# Tuning a minibinder against a Legionella ThiS family protein

The starting design is a helical minibinder of 87 residues that sits against the strands and C-terminal tail of its target, a ThiS family protein from Legionella.

Target: MAKVNVHSSLVRFTDNQNQLELPIDNTSQLIPLLCQYYEKLRANILDSDGALTPYVNIYVNGKNLNQLQDIPISENDNIDIVTALVGG

Starting design: SNDATLDDLSKAEQEDLMFFTGDIFLANKGMSADELMNLAKRKIKKKMGKKSADVFYNELAENKELQVKHYFDSPEKMEALRAKRAQ

Predicted starting complex, target first:
Amino acid sequence: MAKVNVHSSLVRFTDNQNQLELPIDNTSQLIPLLCQYYEKLRANILDSDGALTPYVNIYVNGKNLNQLQDIPISENDNIDIVTALVGG
Amino acid sequence: SNDATLDDLSKAEQEDLMFFTGDIFLANKGMSADELMNLAKRKIKKKMGKKSADVFYNELAENKELQVKHYFDSPEKMEALRAKRAQ
């Protein structure tokens, strides 16, 4: 199970949990599984094209997800959902 | 924390805060995350008031390194948002 840290402004969309545990095996599964488990999160992090909104980035071990090829994820990886000062 | 949060600001205030923060960070590349946070807090307080400065600090402090990096990662997206808002 991978651990995903959620910025406090998004916690209301993740059942009031600031750290999620999800069965993510690789980086390509991040967004689909987040939205599958937390439906409210989808409308607040994705645009109409299904890409992350400009307000939101996801970081894997401090590296932006949009700059990563599909790589394995384990329980030791640090995943952070970060949003700008505009809430969802 | 239990201090001021984004919900204490209107959507328009949140957008103003986001754009002003980005302007400060982009104008001061090379400063550390701590330096940028302190500089931006002072400038936001002067321009937008104490409430906005507290919201800025509280929202970014929990993960300041990534929050600062976030603003540098997508300057073109931020400019597109600014242009859309100006309409």

Binder helix 1 lies along the tail, helix 3 meets target H7, S8 and L85, helix 4 crosses the strands, and helix 5 rests on target P54 and Y55. Nothing here is measured: structures and outcomes alike are computed. Each design is compared with its parent, the best design so far.

## The strands and the tail

Problem: Which way does Q to F at position 67 shift affinity?

Solution: Predicted affinity hardly moves, so the parent stays. In helix 4, F67 still covers target V82 and reaches S8, perhaps offsetting lost hydrogen bonds to target H7 and the T83 backbone.

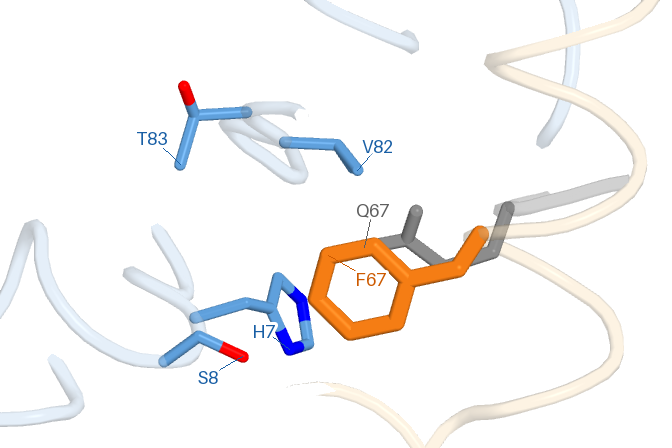
Q (gray) to F (orange) at position 67, with target H7, S8, V82 and T83 in blue. These views use one predicted model apiece and draw its polar contacts as dashes; some don't hold up in repeat predictions, and the text doesn't count them.

Problem: Is H to S at position 70 tolerated?

Solution: Yes, predicted affinity even improves, and S70 is carried forward. Serine keeps hydrogen bonds to target N57 and Y59 but gives up Y55, V56, V82 and A84. Binder Y71 now reaches target A84, suggesting that less bulk lets helix 4 settle.

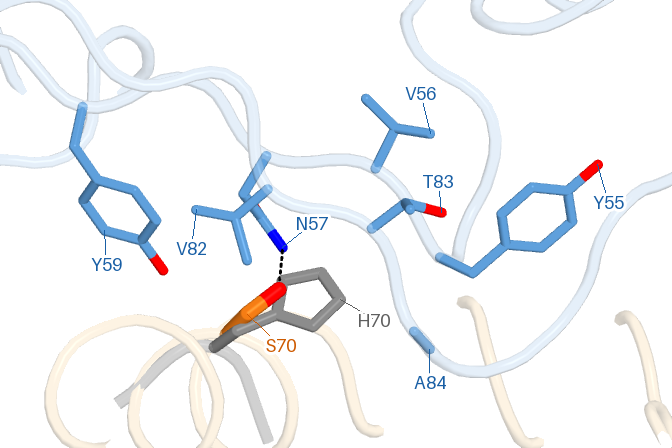
H to S at position 70, with target Y55, N57, Y59 and A84.

Problem: Does M to E at position 18 gain or lose affinity?

Solution: Neither, as modelled, and the parent stays. This helix 1 residue leaves target Y55 but hydrogen-bonds to the backbone of target L85 and V86, apparently an even trade.

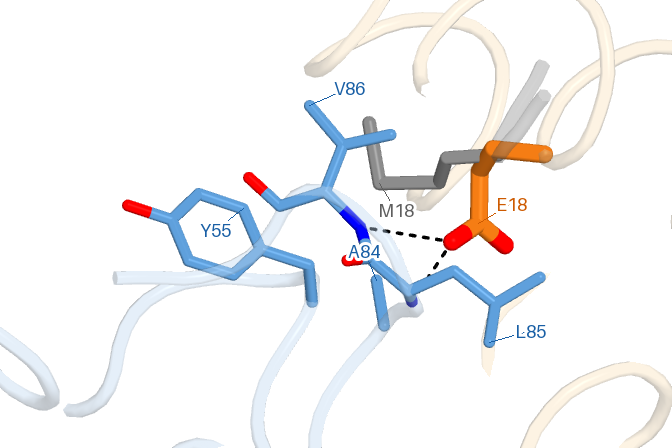
M to E at position 18, with target Y55, A84, L85 and V86.

Problem: In which direction does Y to F at position 71 move affinity?

Solution: Upward, by prediction, and this design becomes the parent. The ring keeps target A84 and adds L85, while binder L6, K11 and T21 gain tail contacts. Shedding the hydroxyl probably suits this nonpolar patch.

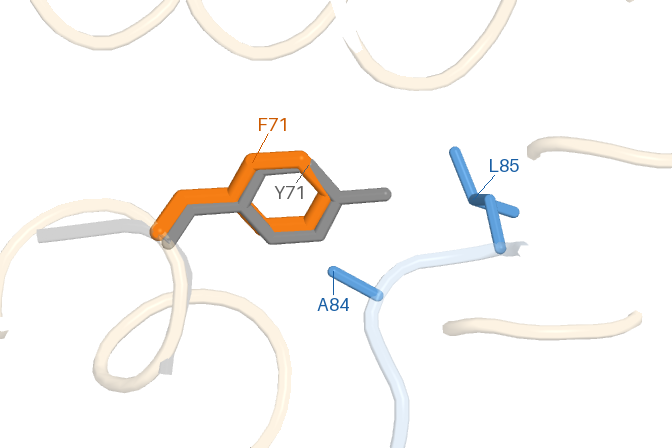
Y to F at position 71, with target A84 and L85.

## The loops around target P54 and H7

Problem: Is K to Q at position 77 tolerated?

Solution: Yes, with predicted affinity about unchanged; the parent stays. Either side chain rests on target P54 from helix 5, so the charge seems dispensable in this parent.

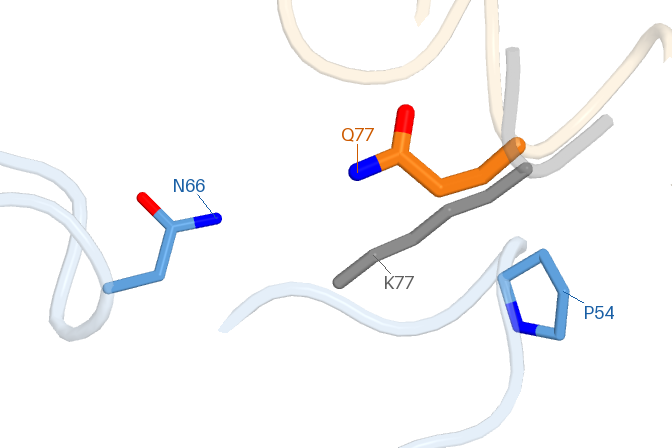
K to Q at position 77, with target P54 and N66.

Problem: Does E to Q at position 59 gain or lose affinity?

Solution: Neither is predicted, and E59 remains. Glutamine in helix 3 keeps the backbone hydrogen bond to target H7 and the packing against target L85, so removing the charge alone seems to achieve little.

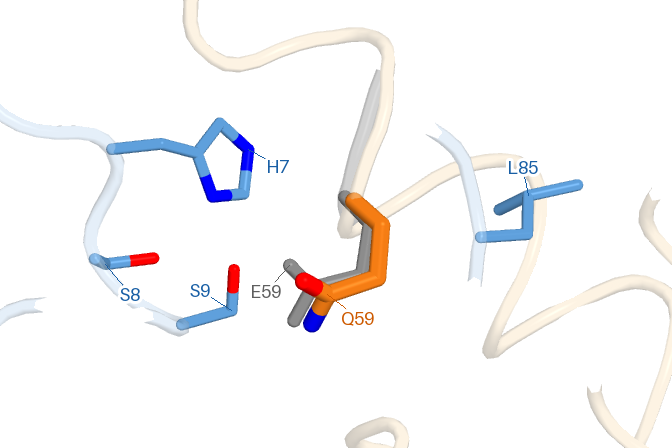
E to Q at position 59, with target H7, S8 and L85.

## Helix 1 along the tail

Problem: Which way does L to M at position 17 shift affinity?

Solution: Downward, by prediction, so L17 stays. Both residues touch target L85, but branched leucine may fit more snugly than flexible methionine. Elsewhere, binder E62 loses contact with target H7 and its bond to the S8 backbone.

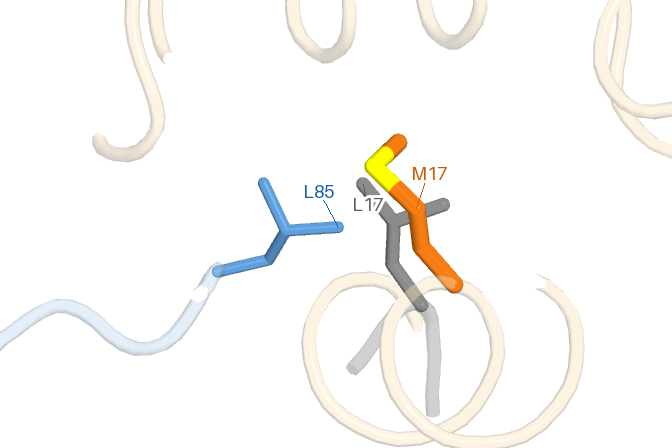
L to M at position 17, with target L85.

Problem: Is Q to V at position 14 tolerated?

Solution: No, predicted affinity falls, and Q14 stays. Glutamine lies against target V86 and hydrogen-bonds to the G87 backbone. Valine, shorter and nonpolar, cannot make that bond and only grazes the tail.

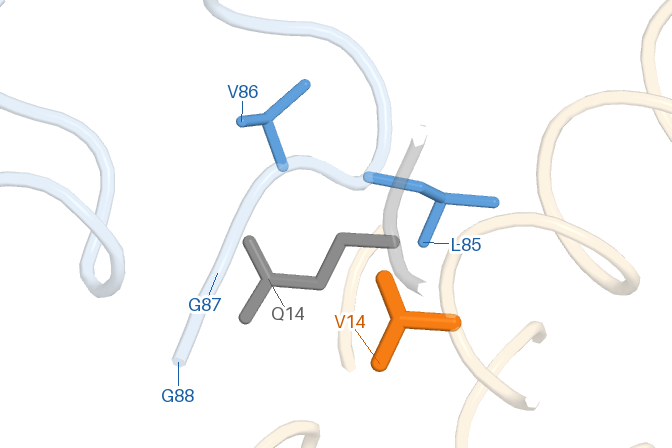
Q to V at position 14, with target L85, V86 and G87.

## Across the binding face

Problem: Does S to H at position 70 gain or lose affinity?

Solution: It loses predicted affinity, so serine stays. Histidine recovers its contacts with target Y55, V56, V82 and A84, yet again fares worse. The added contacts do not explain this; crowding or the cost of burying a polar ring might.

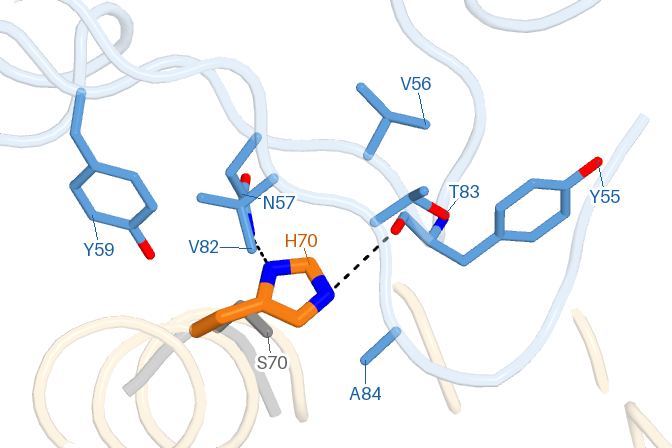
S to H at position 70, with target Y55, N57, Y59 and V82.

Problem: Where does E to K at position 62 send affinity?

Solution: It is expected to drop, and E62 is retained. From helix 3, glutamate touches target H7 and hydrogen-bonds to the side chain and backbone of target S8. Lysine merely brushes S8, suggesting that this loop prefers a hydrogen-bond acceptor.

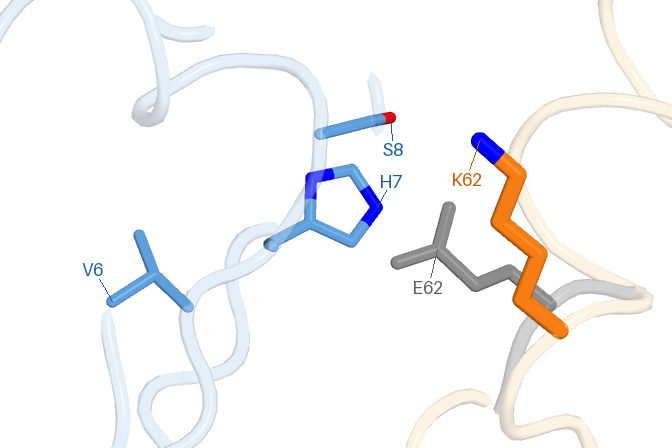
E to K at position 62, with target H7 and S8.

Problem: Are Q to M at position 14, L to N at position 66 and K to V at position 77 tolerated together?

Solution: No, predicted affinity falls sharply, and none is kept. In the parent, Q14 holds target V86 and G87, L66 covers target Y59 and D80, and K77 meets target P54. The new design cannot be placed reliably on the target, so its contacts are unknown, and no single mutation can be blamed.

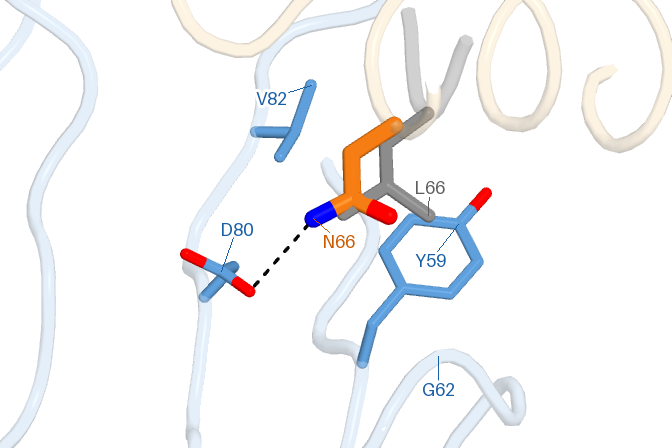
L to N at position 66, with target Y59, D80 and V82.

Problem: Does M to V at position 18 gain or lose affinity?

Solution: It loses modelled affinity, so M18 stays. Valine touches target L85 and V86 but misses Y55 and A84. Glutamate also misses Y55 without penalty, so the difference may lie in its reach to A84 or its compensating hydrogen bonds.

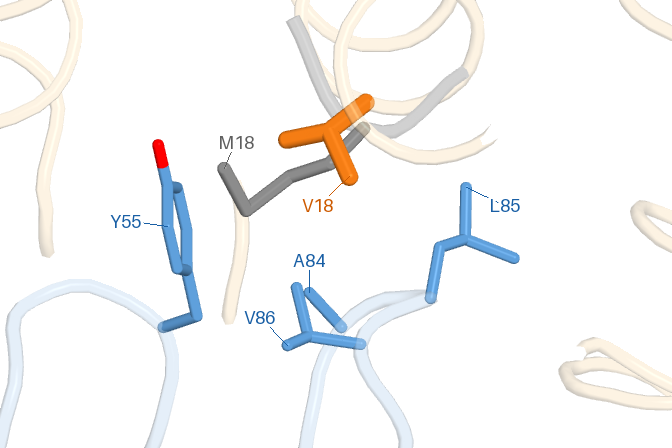
M to V at position 18, with target Y55, A84, L85 and V86.

## Around the target's last strand and P54

Problem: Which way does E to H at position 59 shift affinity?

Solution: Predicted affinity rises sharply, and H59 is carried forward. Histidine keeps the old contacts, adds packing against target H7 and hydrogen-bonds to the target T83 backbone. Binder N63 also bonds to target D80. Since neutral glutamine changes little, the ring probably matters more than the loss of charge.

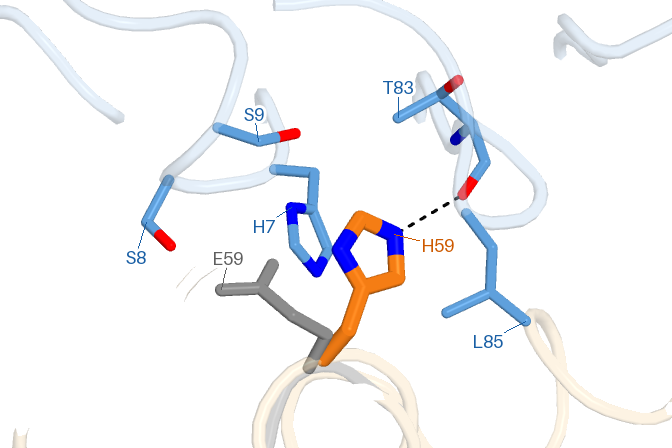
E to H at position 59, with target H7, T83 and L85.

Problem: Are E to L at position 15, Q to I at position 67 and M to I at position 78 tolerated together?

Solution: Yes, predicted affinity even improves, and all are kept. L15 settles against target V86, which glutamate only skims. I67 keeps target V82 but drops the T83 backbone bond, and I78 just reaches target P54. Better nonpolar packing is plausible, but the credit cannot be divided.

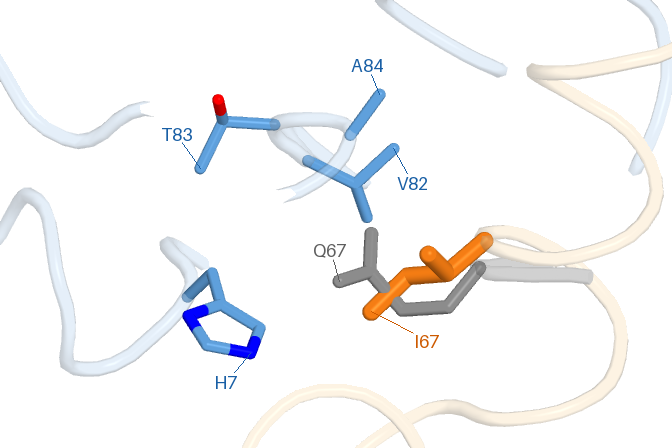
Q to I at position 67, with target H7, V82 and T83.

Problem: In this parent, does K to Q at position 77 gain or lose affinity?

Solution: It loses a great deal of predicted affinity, so K77 stays. Glutamine still touches target P54, leaving no local explanation. Farther away, binder L6 leaves the tail and binder D7 loses its salt bridge to target R12. A mutation's effect can evidently depend on its parent.

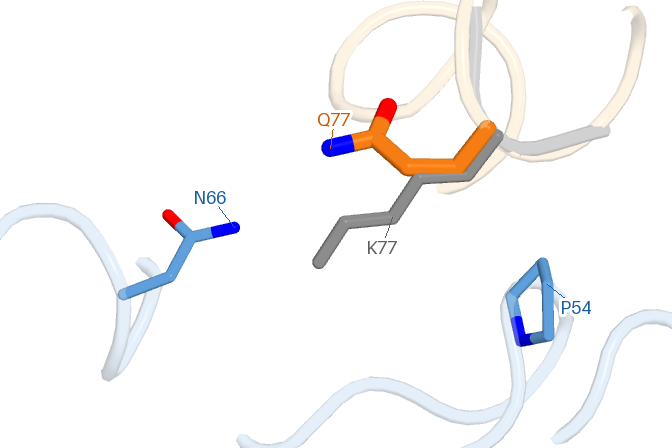
K to Q at position 77, with target P54 and N66.

Problem: In which direction does N to H at position 63 move affinity?

Solution: Neither; computed affinity is about the same, and the parent stays. This loop residue exchanges a hydrogen bond to target D80 for packing against target V82, seemingly of similar worth.

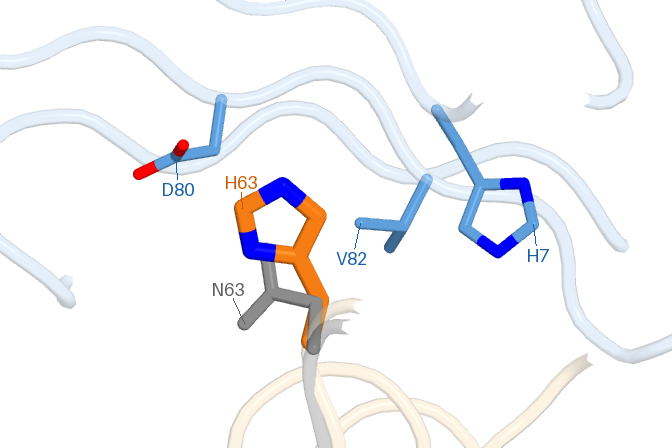
N to H at position 63, with target H7, D80 and V82.

## The whole interface

The best design carries L15, H59, I67, S70, F71 and I78, and is predicted to bind far better than the start.

Final design: SNDATLDDLSKAEQLDLMFFTGDIFLANKGMSADELMNLAKRKIKKKMGKKSADVFYNHLAENKELIVKSFFDSPEKIEALRAKRAQ

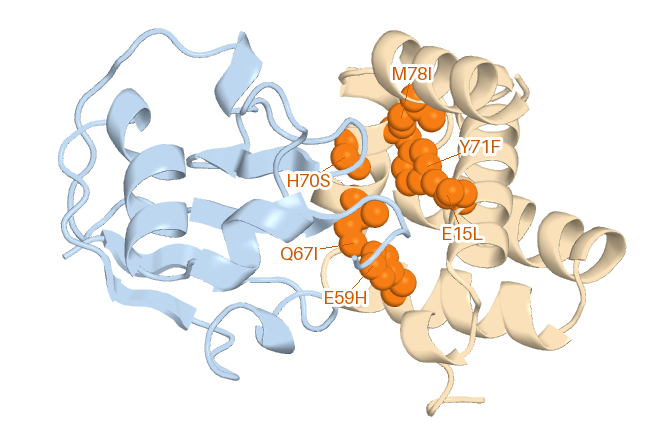
The final complex, with the target pale blue, the binder pale orange and side chains that differ from the start as orange spheres.

The predictions favor nonpolar cover for target A84, L85 and V86, with leucine at binder position 17, phenylalanine at 71 and a long side chain at 18. They also favor hydrogen-bond partners for the target's backbone: binder Q14 for G87, H59 for T83 and E62 for S8. Against target N57 and Y59, they prefer a small serine at 70. Binder L15, I67 and I78 are supported only as a group.

They disfavor valine at binder position 14 or 18, methionine at 17, lysine at 62, histidine at 70, and the combination of M14, N66 and V77. In the final design, they also favor keeping lysine at 77, even though an earlier parent tolerates glutamine there.